# Nanobody edits against a Paenibacillus ABM domain protein

The binder covers a surface of this Paenibacillus ABM domain-containing protein where helices lie beside a β-sheet edge, with hydrophobic side chains bordered by glutamates and lysines. It is a 125-residue nanobody, numbered sequentially along its chain. All structures and binding changes here are computed predictions, and none is measured.

Target: MVIIHAYFHVRTDALEAFMEQTKPLIESSTAEPGNISYALYRDVDQPNVLIMVEEWKDEQAVAIHNETPHLLQFLHQTKPLLAKPIQLKKYTVQS

Starting nanobody: EVQLQASGGGFVQPGGSLRLSCAASGYIFLFNGMGWFRQAPGKEREFVSAIRWRGGGTTYYADSVKGRFTISRDNSKNTVYLQMNSLRAEDTATYYCAPVFIDGGEPLTDIFNYWGQGTQVTVSS

The two are predicted to dock like this:
Amino acid sequence: MVIIHAYFHVRTDALEAFMEQTKPLIESSTAEPGNISYALYRDVDQPNVLIMVEEWKDEQAVAIHNETPHLLQFLHQTKPLLAKPIQLKKYTVQS
Amino acid sequence: EVQLQASGGGFVQPGGSLRLSCAASGYIFLFNGMGWFRQAPGKEREFVSAIRWRGGGTTYYADSVKGRFTISRDNSKNTVYLQMNSLRAEDTATYYCAPVFIDGGEPLTDIFNYWGQGTQVTVSS
């Protein structure tokens, strides 16, 4: 199992637009065969800081996700809404 | 975490050749490709070439390097290469590799902050 954390720092004036873009991303990503979960969380003290917590069966599932139109469209549409570059972290679960 | 090591730069005469290497470690599958970029003194960093990790390894080139530069990959080593032929003085720059998302042939740039140290290429007369 592979866990990915994607940290978003969204421009304060762009938060609503960003949240709208995450809806089709989450829906389509959850429907991918290799996806275990795909959920967005918000920092309670910093409302413009969000994390996508993703769980994937294996590294191949993540590689397939990275080629999908729904991810590529999301990245293209949200780039102008971000205050900072996206930070990605990966964790491999041994089980 | 993603770590990037560009190497293979040096001094070369006009018309000469160099081969750059970029070894990536960590989470390279978090991206769908790798790109080469260059920055000359006093200029902005510019796109040079990109290659997808998956499939046949579709390649992309800036117009200024088409026909002279060839990008390639070795997925077993998480490494990309840039073969630079027919080098010109205008190719003098620091060359950087970076992970990218490629959408429709153009790499998404600056959405991620994973820049390694560059390698210097100097084309001297």

Each candidate is made from, and compared with, the best design so far, called the parent sequence.

## 1. L108N + F112D

In the binder's CDR3, Leu108 rests on target Leu75 and His76, and Phe112 on target Ile86 and Leu88. The modelled interface deteriorates sharply, and no reliable pose emerges. Polar groups probably suit these hydrophobic surfaces poorly, though neither edit is tested alone.

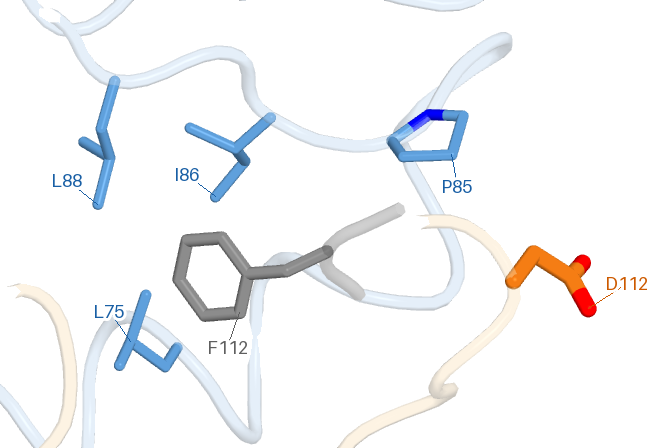
F112D, overlaid on the parent's pose near target Ile86 and Leu88, with the old side chain gray, the new one orange and target residues blue. The close-ups each come from a single predicted structure, whose polar contacts are dashed; the text goes by what most predictions agree on, which may be fewer bonds.

## 2. R54D + L108H

Arg54 in CDR2 lies against target Ala63 and Glu67, while Leu108 covers target Leu75 and His76. The pair is predicted to impair binding severely, leaving the pose uncertain. Aspartate may repel Glu67, and histidine may pack less well than leucine.

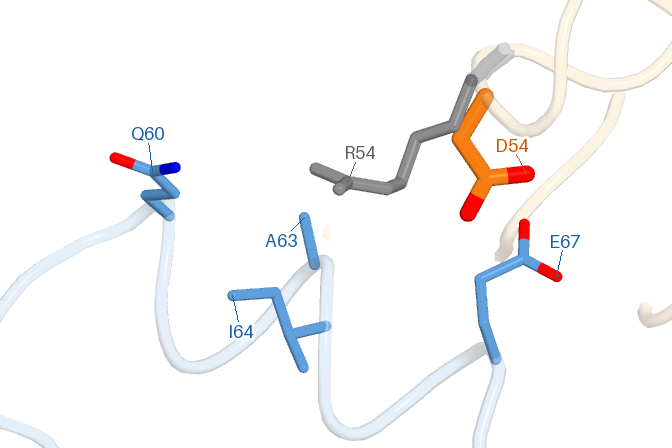
R54D, overlaid on the parent's pose near target Ala63 and Glu67.

## 3. I111W

CDR3's Ile111 contacts target Leu75, Lys79 and Ile86, and forms a backbone-to-backbone hydrogen bond with Ile86. The modelled interaction gets weaker. Without a dependable pose the cause is tentative, but tryptophan may be too bulky here.

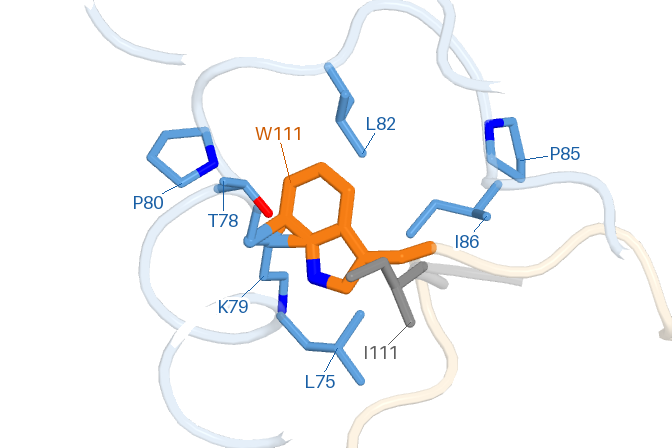
I111W beside target Leu75, Lys79 and Ile86.

## 4. D110M + I111W

Binder Asp110 only grazes target Lys79 and Pro85, next to Ile111's contacts with Leu75, Lys79 and Ile86. This combination is predicted to diminish binding greatly, again with an uncertain pose. Methionine does not rescue the tryptophan and seems to add a cost.

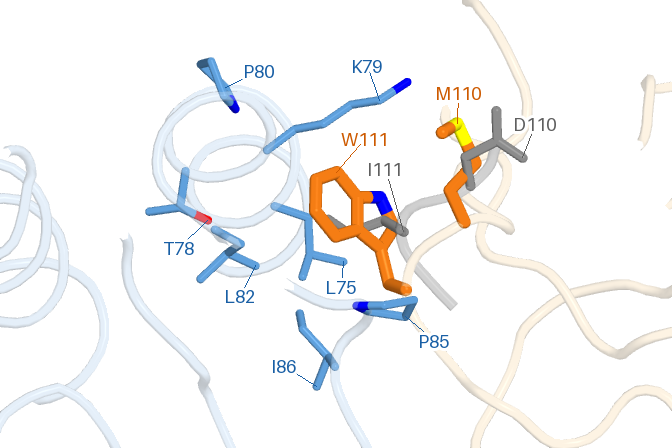
D110M + I111W near target Lys79, Pro85 and Ile86.

## 5. F29R

In CDR1, Phe29 lies across target Glu59, Val62 and Lys90, its backbone hydrogen-bonded to Asn66. The modelled interface holds about level, and the parent sequence stays. Arginine only brushes Asn66, while binder Tyr27 gains target Leu88 and Lys89, possibly compensating. The ring at 29 appears dispensable.

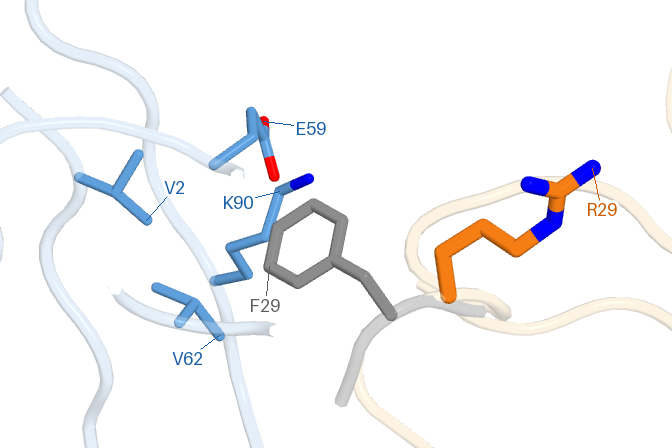
F29R near target Glu59, Val62 and Lys90.

## 6. F112L + Y114Q

Binder Phe112 sits on target Ile86 and Leu88, and Tyr114 hydrogen-bonds to the Leu88 backbone. Changing both is predicted to impair binding, and the pose becomes unreliable. Leucine may cover the sheet edge less fully, but the two effects cannot be separated.

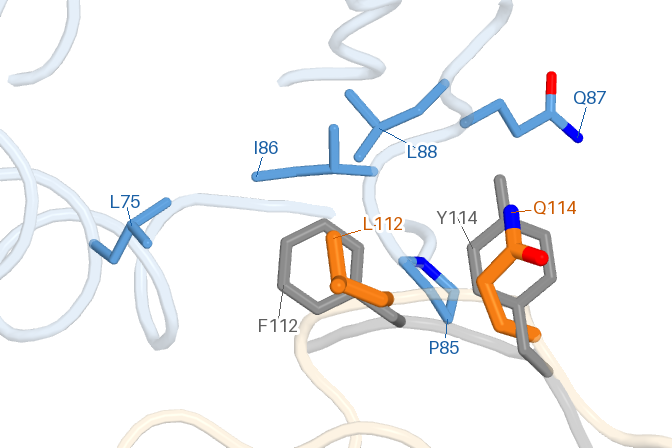
F112L + Y114Q beside target Ile86, Gln87 and Leu88.

## 7. F101W + D110E

CDR3's Phe101 nestles among target Asn66, Leu71, Leu72 and Leu75, while Asp110 scarcely reaches Lys79 and Pro85. The modelled interaction gets much weaker, with no trustworthy pose. Since glutamate keeps the charge at a peripheral position, crowding by tryptophan is the likelier explanation.

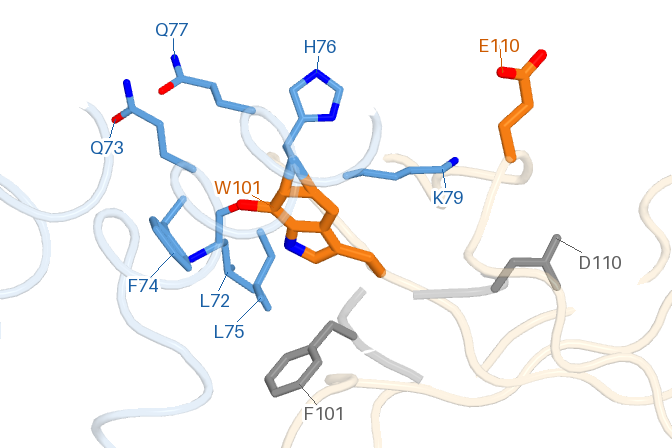
F101W + D110E with target Leu72, Leu75, His76 and Lys79.

## 8. Y27H + Y114G

CDR1's Tyr27 leans on target Lys90, and CDR3's Tyr114 bonds to the backbone of target Leu88. Predicted binding is essentially unchanged, so neither edit is kept. Histidine still meets Lys90, binder Leu30 joins it there, and glycine makes no lasting contact. Tyr114 thus looks optional, which points toward F112L as the problem in candidate 6.

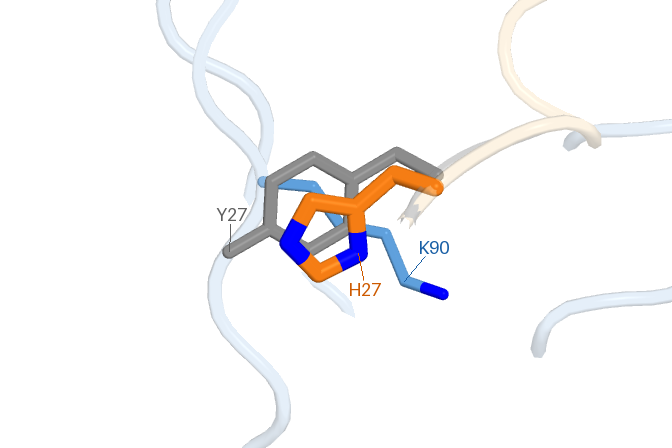
Y27H beside target Lys90.

## 9. F101Y

This edit adds a hydroxyl to binder Phe101, which contacts target Asn66, Leu71, Leu72 and Leu75. The modelled interaction stays about as strong, and the parent sequence stands. Tyrosine keeps that packing and hydrogen-bonds to the backbones of target Asn66 and Thr68. Binder Leu30 gains Lys90, but binder Asn32 loses its packing on Glu67. The new bonds may merely repay the cost of stripping water from the hydroxyl.

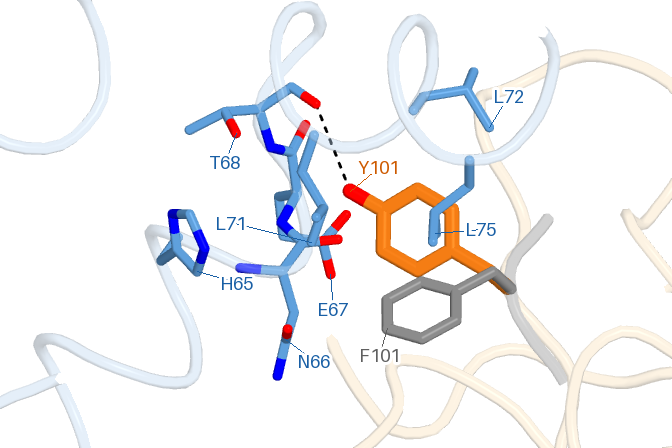
F101Y among target Asn66, Thr68, Leu71, Leu72 and Leu75.

## 10. R54N + I111V

Binder Arg54 touches target Ala63 and Glu67, and Ile111 touches Leu75, Lys79 and Ile86. Little change in binding is predicted, and the pair is dropped. Asparagine just skims Ala63, and binder Phe29 loses Val62. Valine gives up Leu75 but keeps Lys79, Ile86 and the backbone bond. Both positions appear to tolerate smaller, uncharged residues.

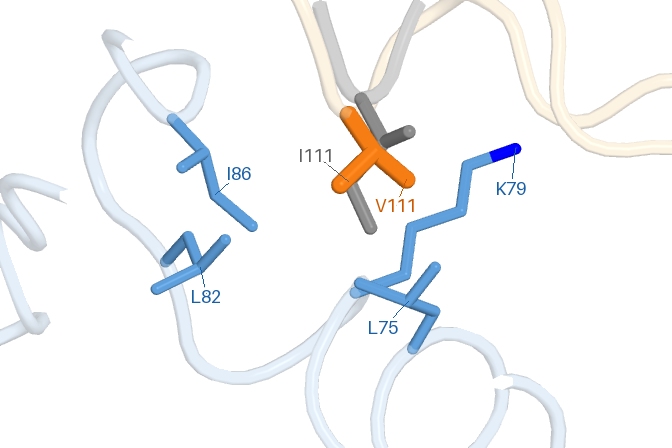
I111V near target Leu75, Lys79 and Ile86.

## 11. F29S + D110G

Binder Phe29 covers target Glu59, Val62 and Lys90, and Asp110 sits at the fringe by Lys79 and Pro85. The modelled interface improves, making this the parent sequence. Serine hydrogen-bonds to Glu59 and Lys90 and keeps the backbone bond to Asn66, while glycine hardly meets Lys79. Binder Leu30 gains Lys90, and Asn32 bonds to the Asn66 backbone. A small hydroxyl plausibly suits the charged rim, though glycine could also help by relaxing CDR3.

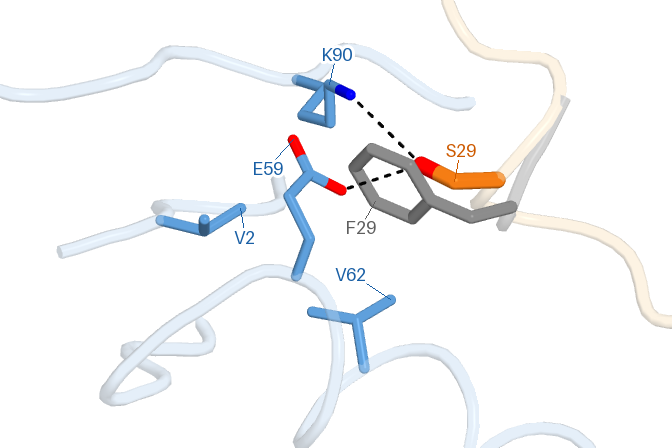
F29S near target Glu59, Val62 and Lys90.

## 12. L30R + I111M

CDR1's Leu30 packs against target Ile4, Leu88 and Lys90, with a backbone bond to Asn66. Binder Ile111 now touches Leu82 as well as Leu75, Lys79 and Ile86. The modelled interface deteriorates badly, and no convincing pose remains. Arginine's charge probably fits poorly among hydrophobic residues and beside a lysine, though methionine may contribute.

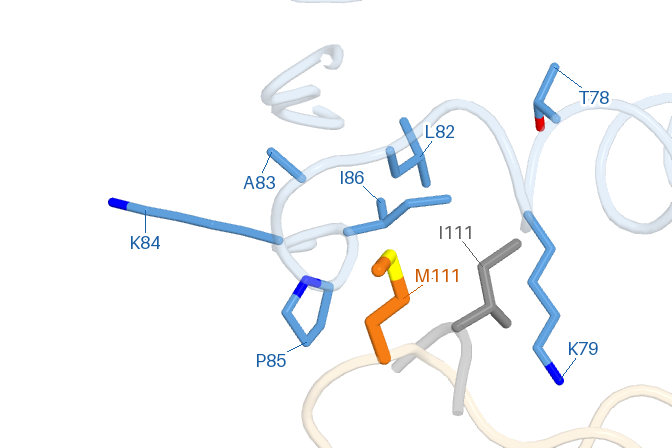
I111M, overlaid on the parent's pose near target Lys79, Leu82 and Ile86.

## 13. L30H

Here binder Leu30 changes alone, in its niche between target Ile4, Leu88 and Lys90. The edit is predicted to diminish binding drastically, and the pose is unresolved. A flat, polar ring presumably cannot replace leucine's hydrophobic fit, supporting the suspicion about L30R.

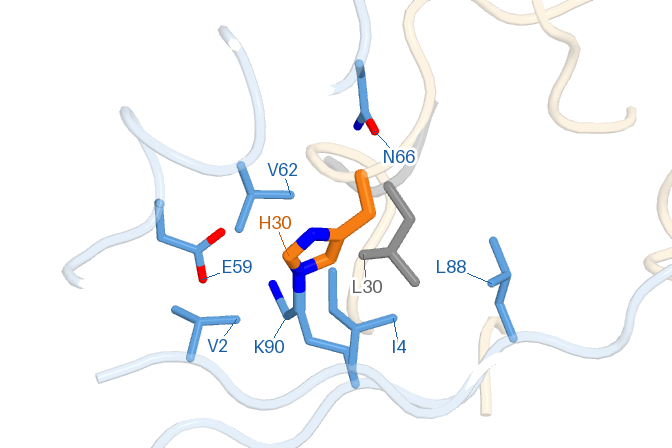
L30H among target Ile4, Asn66, Leu88 and Lys90.

## 14. F31L + I111A

CDR1's Phe31 rests on target Leu88, and CDR3's Ile111 on Leu75, Lys79, Leu82 and Ile86. The modelled interaction gets far weaker, without a credible pose. Both edits remove hydrophobic bulk, and either could be responsible.

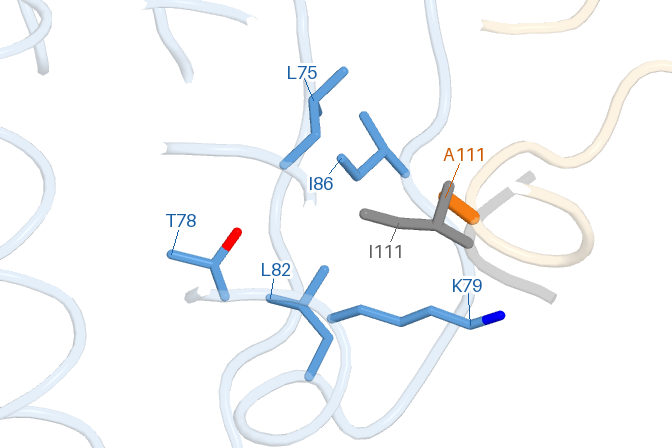
I111A near target Leu75, Lys79, Leu82 and Ile86.

## 15. Y27L + I111A

Binder Tyr27 now lies on target Lys89 and Lys90, while Ile111 contacts Leu75, Lys79, Leu82 and Ile86. The pair is predicted to boost binding and becomes the parent sequence. Leu27 keeps both lysines and adds target Leu88, whereas Ala111 retains only the backbone bond to Ile86. Better packing at 27 may outweigh the loss at 111. With alanine tolerated here, F31L becomes the main suspect in candidate 14.

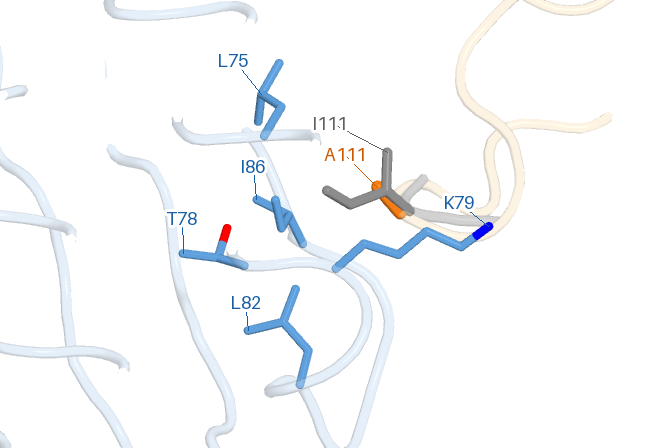
I111A with target Leu75, Lys79, Leu82 and Ile86.

## 16. S29T + N32W

In CDR1, Ser29 hydrogen-bonds to target Lys90 and, through its backbone, to Asn66. Binder Asn32 bonds to the Asn66 backbone and packs against Asn66 and Glu67. The modelled interface deteriorates markedly. Threonine keeps the Lys90 bond, and tryptophan packs on and bonds to Glu67, but both lose Asn66. The added bulk probably displaces CDR1 from that anchor.

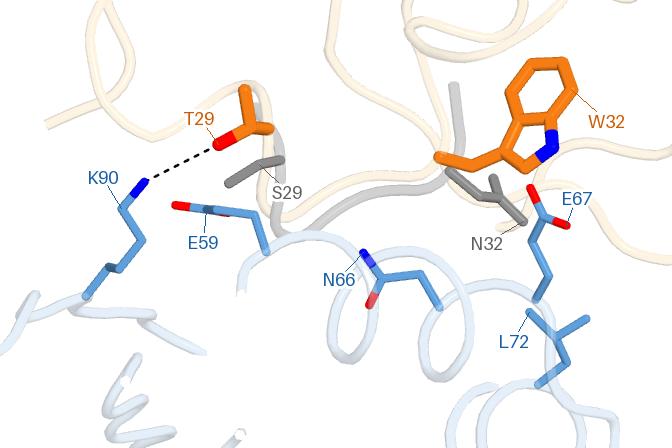
S29T + N32W near target Asn66, Glu67 and Lys90.

## 17. A111L

Binder Ala111 holds the target only through its backbone bond to Ile86. Leucine is predicted to improve binding, and the edit is kept. It preserves that bond and restores packing on target Leu75, Lys79 and Ile86. Binder Thr109 gains a hydrogen bond to Lys79, while Phe112 loses Leu75. Leucine likely fills the space alanine leaves without tryptophan's bulk.

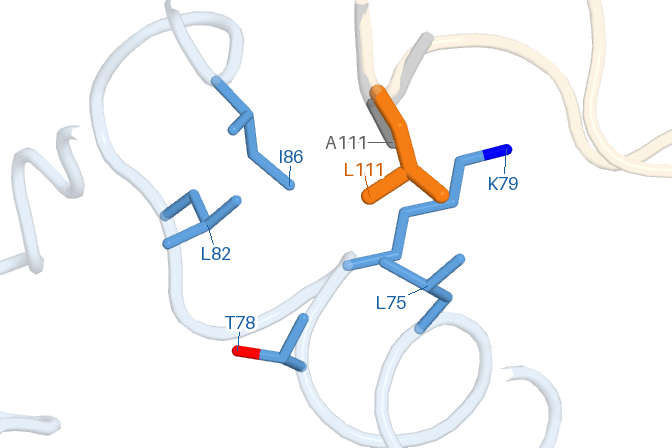
A111L beside target Leu75, Lys79 and Ile86.

## What this target wants from a binder

Candidate 17 is the best design, carrying Y27L + F29S + D110G + I111L. Its modelled interface is far better than the starting one, and its pose is predicted with confidence.

Final nanobody: EVQLQASGGGFVQPGGSLRLSCAASGLISLFNGMGWFRQAPGKEREFVSAIRWRGGGTTYYADSVKGRFTISRDNSKNTVYLQMNSLRAEDTATYYCAPVFIDGGEPLTGLFNYWGQGTQVTVSS

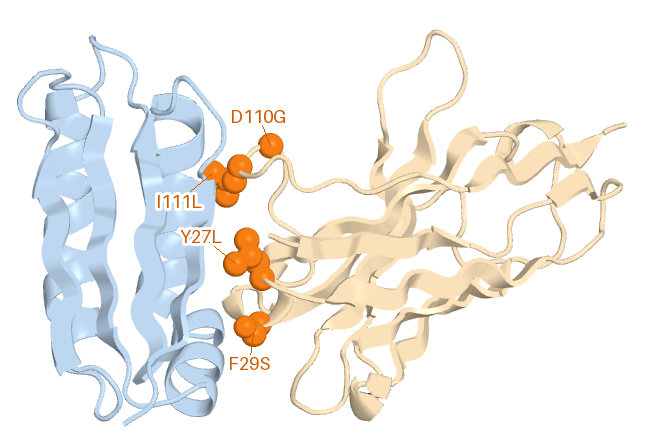
The final complex, with the target pale blue, the binder pale orange and the side chains that differ from the start as orange spheres.

The predictions favor well-fitted hydrophobic side chains on two patches. On the sheet side, binder Leu27, Leu30, Phe31 and Phe112 surround target Leu88, with Leu30 also reaching Ile4. On the helical side, phenylalanine or tyrosine at 101 and leucines at 108 and 111 converge on target Leu75. Leu30 and a medium-sized aliphatic residue at 111 have support from single edits, while Phe31, Leu108 and Phe112 rest on paired ones.

Around these patches, the predictions favor small polar residues at binder 29 and 32 that preserve CDR1's bonds to target Asn66. The backbone bond from binder 111 to target Ile86 persists too, as does the untested salt bridge from binder Arg52 to target Glu67. Binder positions 54 and 114 look more forgiving, and glycine suffices at 110.

The predictions disfavor polar or charged replacements at binder 30 and tryptophan at 111. With less certainty, they also argue against polar residues at 108 and 112, smaller ones at 31 and 112, aspartate at 54, and tryptophan at 32 or 101.